The target is an SCP2 domain-containing protein from an unclassified Nocardioides.

Target sequence: MSFFANAAEVDCYVGGVLRLAAIDPCLGPQLAEASLNLRLVCSDPPACLTVGLFDPVAVGLSDDPMTVDVELACEADFLDGYFRGRHNLVEALARGEVVARGRVSKVLKLIPVIEQTFPYYRRIIAVKDRAAFTAPGAPS

Starting minibinder sequence: SLTAKDLEIERLAKKKKKELEKELNELLDEADRDPENGEKIDEKVYEVIKKIGKAAEILKYLKRKRNS

Co-folded model of the target and the binder:
């Protein structure tokens, strides 16, 4: 069973951490310096996030087939694990766990900036983790 | 457990992976300095990623063998 229930949850948490980073006075400018359109396409659940790393930074669900600089495709569970700090992106690309098309070097240059968002992700995803713990039928 | 030959293979794979990671970072810096040729440089980036993956696969195999 996948961790995210639907595209709205992927946008809420993965999109959410990027939106939080975008308004951070330290991280926001570093993200905007990338000058990059990125598409994150995931499965289980199917979701497509467009990430515009310009001033202002913009993140959201989109099915618009616009041209982007780089597209990353993976399972949605990979995104959760990545933002929890459990995955190395270079090795994931090497194994085919993430498939990149386009300007991959621009994404790899961003890794140190994105890693600074991991504490924010852990805070916001804890809301979902706690909700799952207290849901009807959950182990007490 | 690892044989003496396995230990030498592990040493060489770790060394190669480190060299490839350095090469990767140099390519990323080159792409940043020369945006006009960034797509051409990215072709090399994809190839280095593949080589890093092969070295990492060897190290993963040896880690499992050590623990068996």
């Amino acid at each position: 069973m996948s961790f995210f229930a639907n595209a709205a949850e992927v946008d809420c948490y993965v999109g959410g951490v990027l939106r939080l980073a975008a308004i951070d006075p330290c991280l926001g400018p570093q993200l905007a310096e990338a000058s990059l359109n990125l598409r994150l396409v995931c499965s289980d659940p199917p979701a497509c996030l467009t990430v515009g790393l310009f001033d202002p930074v913009a993140v959201g669900l989109s099915d618009d087939p616009m041209t982007v600089d780089v597209e990353l495709a993976c399972e949605a569970d990979f995104l959760d694990g990545y933002f929890r700090g459990r995955h190395n992106l270079v090795e994931a690309l090497a194994r085919g766990e993430v498939v990149a098309r386009g300007r991959v070097s621009k994404v790899l240059k961003l890794i140190p900036v994105i890693e600074q968002t991991f504490p924010y992700y852990r805070r916001i995803i804890a809301v979902k983790d706690r909700a799952a713990f207290t849901a009807p039928g959950a182990p007490s | 457990s690892l044989t003496a030959k396995d230990l030498e293979i592990e040493r060489l794979a770790k060394k190669k992976k480190k060299e490839l990671e350095k090469e990767l970072n140099e390519l990323l810096d080159e792409a940043d300095r020369d945006p006009e040729n960034g797509e051409k440089i990215d072709e090399k980036v994809y190839e280095v990623i593949k080589k890093i993956g092969k070295a990492a696969e060897i190290l993963k195999y040896l880690k499992r063998k050590r623990n068996s």

Every structure and outcome described here is a computed prediction, and none comes from measurement.

If K17A and I49S are engineered into the starting binder, the target is predicted to find it a far looser partner. In the starting design, binder K17 on helix 1 forms a salt bridge with target E91, and binder I49 on helix 2 rests against target L93 and A94. The variant cannot be placed reliably on the target. Losing either the charge pair or the hydrophobic side chain could be responsible. The starting design remains the reference, the best design so far and the one on which the next variant is built.

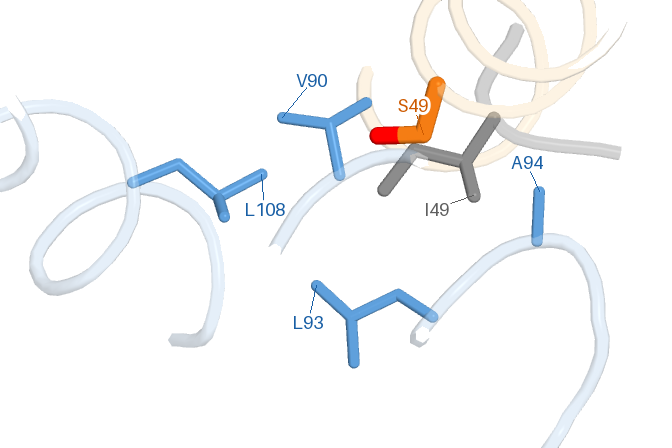
I49S beside target V90, L93, A94 and L108, with the old side chain gray, the new one orange and the target's residues blue. The close-ups each come from a single predicted structure, whose polar contacts are dashed; the description keeps to bonds found in a majority of the models.

With D32E and K50L, the binder is predicted to grip the target better. Binder D32 only leans on target K109, whereas glutamate, one methylene longer, makes a salt bridge with it. Binder K50 has no steady partner, and L50 just grazes target A94. Elsewhere, binder I49 and A56 gain contacts with target V90 and E91 respectively, while binder V45 loses target V104. The new bridge is a plausible contributor, though the two mutations cannot be separated. Both enter the reference.

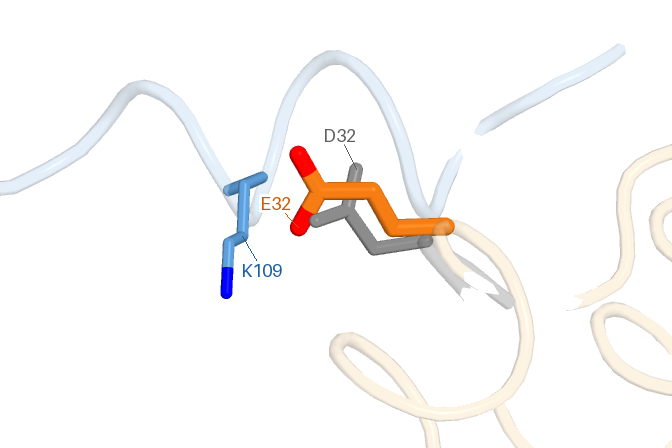
D32E beside target K109.

L24A with D42R is probably far looser than the reference, with no credible bound arrangement predicted. Binder L24 covers target V90, which alanine is less able to reach. Binder D42 does several jobs: it pairs with target R103 and hydrogen bonds to the target's S105 side chain and the backbone of V104 and S105. Arginine cannot accept hydrogen bonds as a carboxylate does, and it would bring a positive charge up to target R103. Neither mutation is kept.

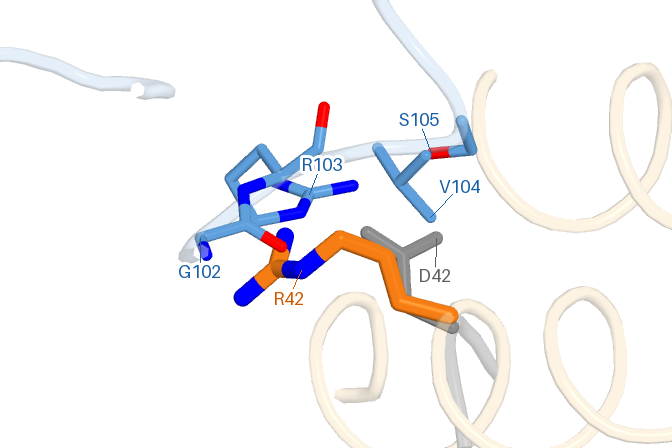
D42R, laid onto the earlier design's pose, beside target G102, R103, V104 and S105.

Engineering in I49V and E57D is expected to give the target a tighter partner. Binder V49 keeps the contacts of I49 with target V90, L93 and A94, giving up only L108. Binder E57 has no lasting contact, while D57 brushes target R95, and binder D42 gains packing against target V104. Perhaps the shorter side chains let helix 2 settle more comfortably, but these small changes do not clearly explain the gain. This variant becomes the reference.

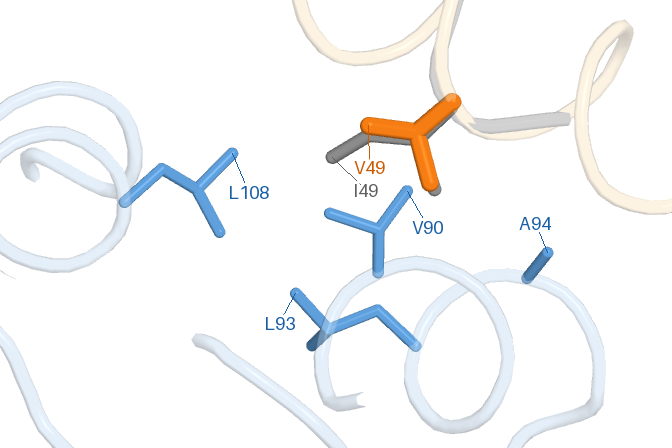
I49V beside target V90, L93, A94 and L108.

With E47I and V49T, the modelled grip is worse. Binder position 47 makes no steady contact before or after. Binder T49 meets the same target V90, L93 and A94 as valine, and binder Y46 loses its hydrogen bond to the backbone of target A100. Threonine has nearly the shape of valine but swaps a methyl for a hydroxyl, so a likely cost is burying a polar group against a hydrophobic patch. The reference stands.

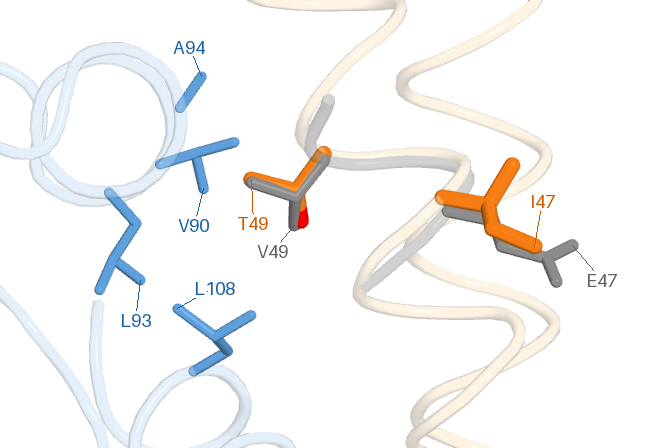
V49T and E47I, shown with target V90, L93, A94 and L108.

L28D with G38E comes out far looser than the reference in prediction. Binder L28 lies against target S105, L108 and K109, and binder G38 skims target R103. The variant has no dependable placement, so its contacts are unknown. Aspartate would put a charge where leucine supplies a nonpolar surface, and glutamate may crowd a spot where glycine takes no room. Both mutations are dropped.

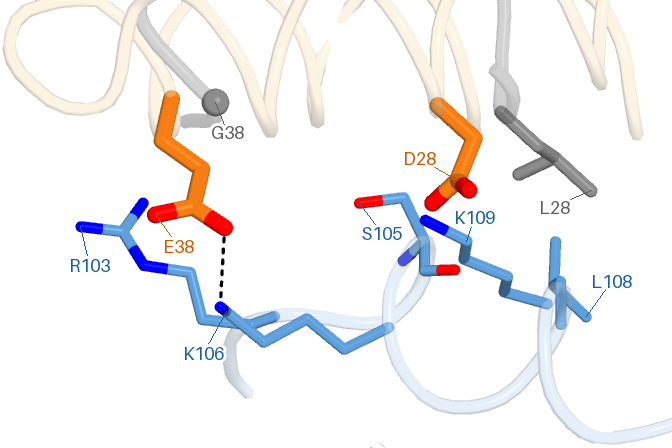
L28D and G38E beside target R103, S105, K106, L108 and K109.

If L28A and E32D go in, the target is expected to find the binder a looser partner. Binder A28 still touches target K109 but no longer reaches S105 or L108, although binder L24 picks up target L108. The shorter binder D32 keeps the salt bridge to target K109 here. That points to the missing bulk of leucine as the likelier cause, without isolating it. The reference is unchanged.

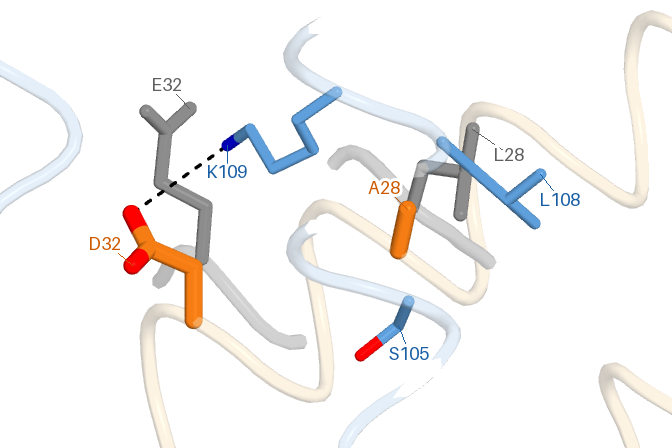
L28A and E32D beside target S105, L108 and K109.

Carrying Y46E and K60D, the binder has a better computed grip. Binder E46 gives up the tyrosine's hydrogen bond to the backbone of target A100 but still lies against target V104. Binder K60 has no regular partner, whereas D60 forms a salt bridge with target R95. Turning a positive charge negative near an arginine plausibly outweighs the lost hydrogen bond, though either mutation may contribute. Both are carried into the new reference.

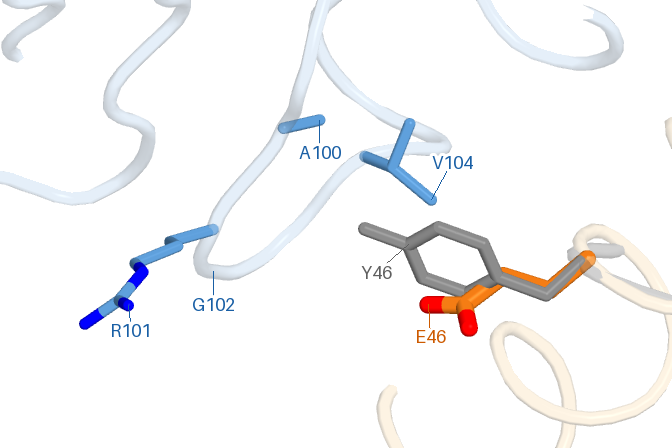
Y46E beside target A100, R101, G102 and V104.

For D42Q with G53M, the prediction is far looser binding than the reference, and no trustworthy complex emerges. Glutamine can hydrogen bond, but it is longer than binder D42 and lacks the charge that pairs with target R103. Binder G53 lightly touches target A94, so methionine there may hold the two helices apart. Either change could be enough, and neither is retained.

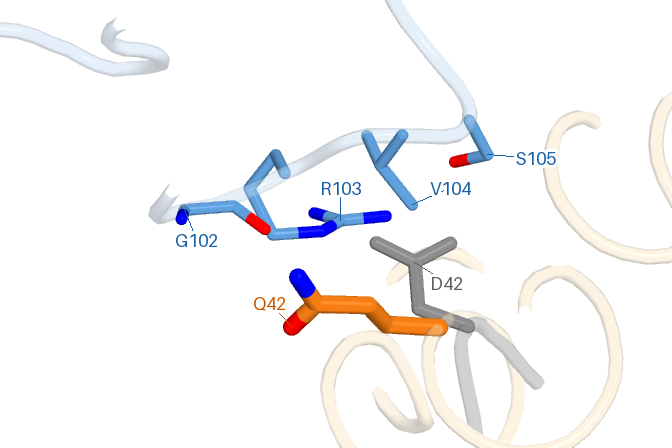
D42Q, superimposed on the earlier design's pose, beside target G102, R103, V104 and S105.

Building in D29E and D60R is predicted to make the binder a looser partner. Binder D29 forms a salt bridge with target K109, which E29 hardly touches, so a longer acid does not always make a better contact. Binder R60 finds a bridge to target E91 but presses its positive charge close to target R95, the former partner of D60. Binder D57, which also bridges to target R95 in the reference, loses that link. The new pairing apparently cannot repay these losses, and the reference stays.

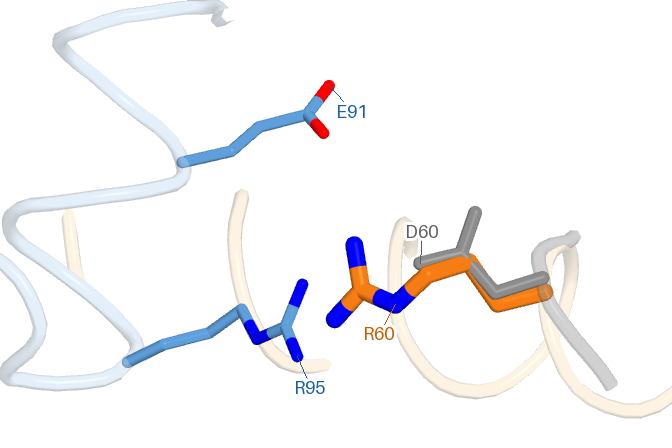
D60R beside target E91 and R95.

With E39D and D60E, the binder is expected to grip worse. Binder D39 turns a glancing contact with target R103 into a salt bridge, while binder E60 loses the bridge to target R95 and finds no other steady partner. Both mutations preserve charge, so the result suggests that carboxylate placement matters, and that the bridge from position 60 may be worth more than one from 39. The variant is set aside.

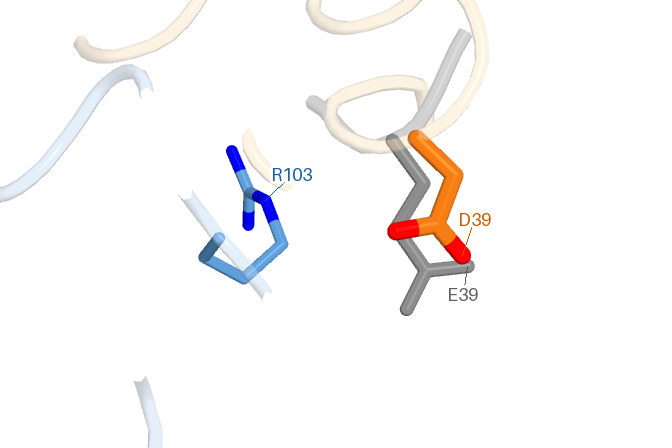
E39D beside target R103.

L28K with E39Q is modelled as far looser than the reference. Binder K28 still contacts target L108 and K109 but loses S105, and Q39 grazes target R103 much as E39 does. Binder L24 even gains target L108, and binder D42 adds a hydrogen bond to the backbone of target S105. The contacts alone do not explain so large a drop. A reasonable inference is that lysine's charge sits badly next to the target's hydrophobic L108 and positive K109. The reference holds.

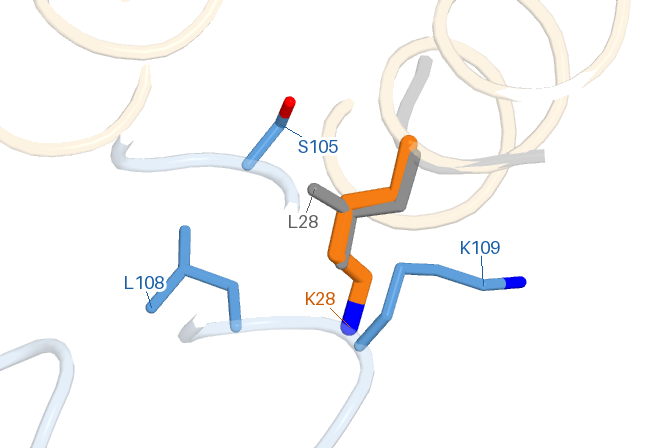
L28K beside target S105, L108 and K109.

If E39D and I52F are introduced, the target is predicted to find a looser partner. This time binder D39 only brushes target R103, so its earlier salt bridge is not dependable. Binder F52 keeps the isoleucine's contact with target V90 and adds E91, but binder E46 comes away from target V104. The larger ring may shift how helix 2 sits. Neither mutation goes forward.

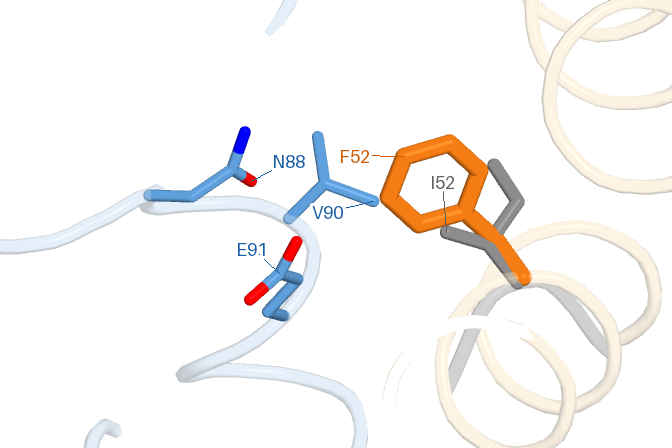
I52F beside target N88, V90 and E91.

With L28D and E32R, the computed grip is far worse, and the binder finds no convincing position on the target. Aspartate again replaces the leucine that covers target S105, L108 and K109, while arginine turns binder E32's attraction to target K109 into a likely repulsion. Both L28D variants fare badly, which casts suspicion on that mutation, although it is not tested alone. The reference is retained.

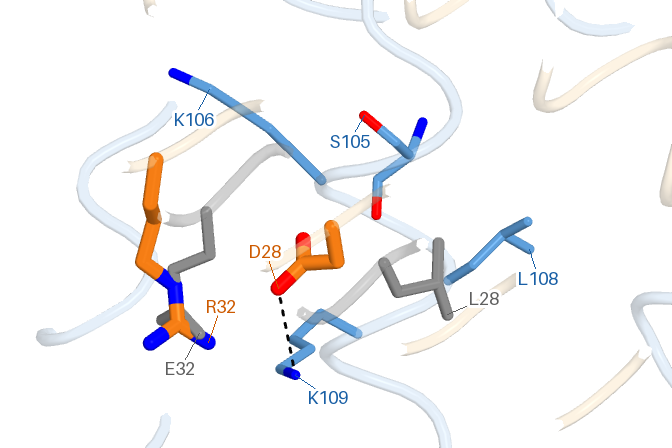
L28D and E32R beside target S105, K106, L108 and K109.

D42E with L50F is predicted to be far looser than the reference. Binder E42 still hydrogen bonds to target V104 and S105, but merely rests against target R103 without the salt bridge. Binder F50 has only a faint contact with target A94, where L50 is packed in the reference, and binder E46 loses target V104. Position 42 may need aspartate's length as well as its charge, though the phenylalanine could share the blame. Both are discarded.

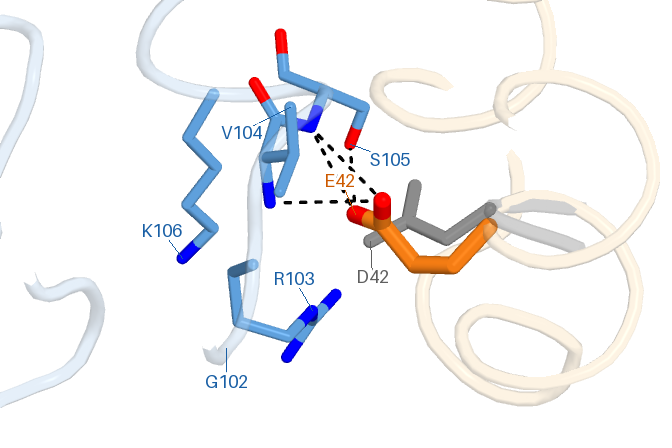
D42E beside target G102, R103, V104, S105 and K106.

Engineering in G38F and D57E leaves the target with a looser predicted partner. In the reference, the backbone of binder G38 hydrogen bonds to target R103. F38 packs against that arginine instead, and binder D42 loses its bridge to it. Binder E57 lacks the bridge that D57 makes to target R95, and binder E46 parts from target V104. Added packing seems a poor trade for polar links to both target arginines. The reference does not change.

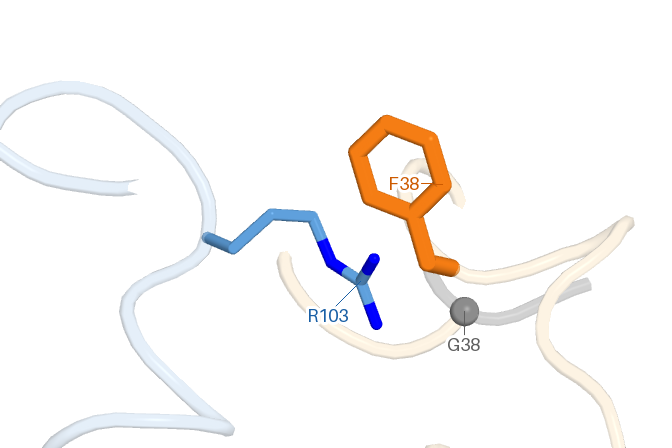
G38F beside target R103.

With I52M and D60N, the binder is predicted to grip far worse, and its placement is too uncertain to read contacts from. Asparagine is about the size of binder D60 but has no charge for a salt bridge with target R95. Flexible methionine may also cover target V90 less snugly than branched binder I52. Their shares of the loss are unknown, and neither is kept.

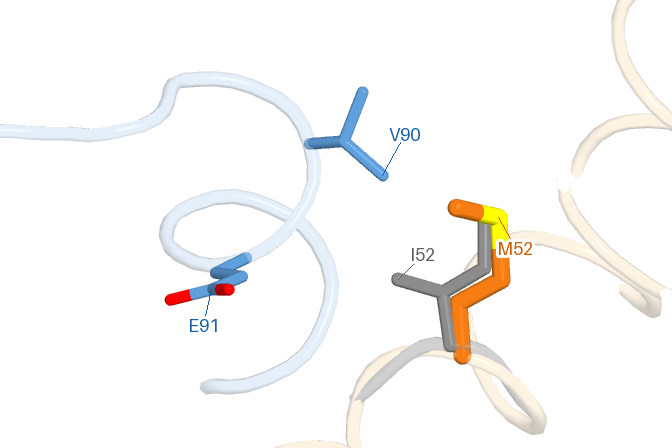
I52M beside target V90 and E91.

The best design overall is the reference carrying D32E, Y46E, I49V, K50L, E57D and K60D. It is predicted to bind far better than the starting design, and its interface is modelled with confidence.

Final sequence: SLTAKDLEIERLAKKKKKELEKELNELLDEAERDPENGEKIDEKVEEVVLKIGKAADILDYLKRKRNS

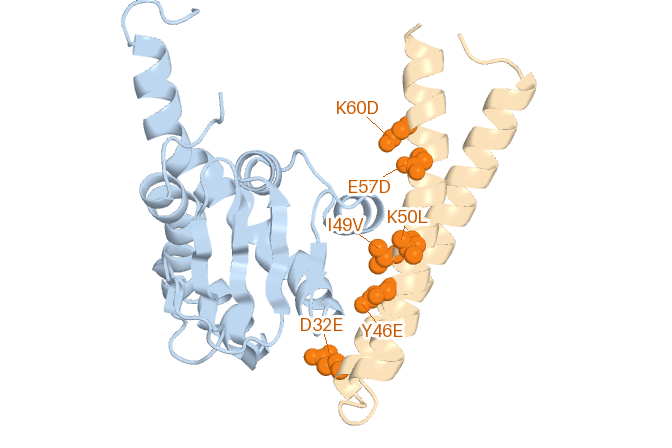
The whole final complex, with the target pale blue, the binder pale orange and the side chains that differ from the start as orange spheres.

The predictions favor a binder with compact hydrophobic contacts flanked by well-placed acids, though every mutation is tested in a pair, so preferences at single positions are inferences. Binder V49 sits on target V90, L93 and A94, supported by binder L24 and I52 on target V90 and binder L50 on target A94. Binder L28 covers target S105, L108 and K109. These positions appear to want aliphatic side chains. Variants with polar or charged residues at 28 or 49, alanine at 24 or 28, phenylalanine at 50 or 52, or methionine at 52 all have weaker predicted binding.

Around these contacts, the predictions favor aspartate at binder 42 to engage target R103, V104 and S105, with binder E46 resting on target V104. Binder D29 and E32 pair with target K109, binder D57 and D60 with target R95, and binder K17 with target E91, which binder A56 also touches. Glycine at binder 38 and 53 is favored over the larger residues tried. The changes to avoid are positive charges facing the target's basic residues, neutral replacements at binder 42 and 60, and glutamate in place of aspartate at binder 29, 42, 57 and 60, where the longer side chain keeps the charge but loses the modelled salt bridge.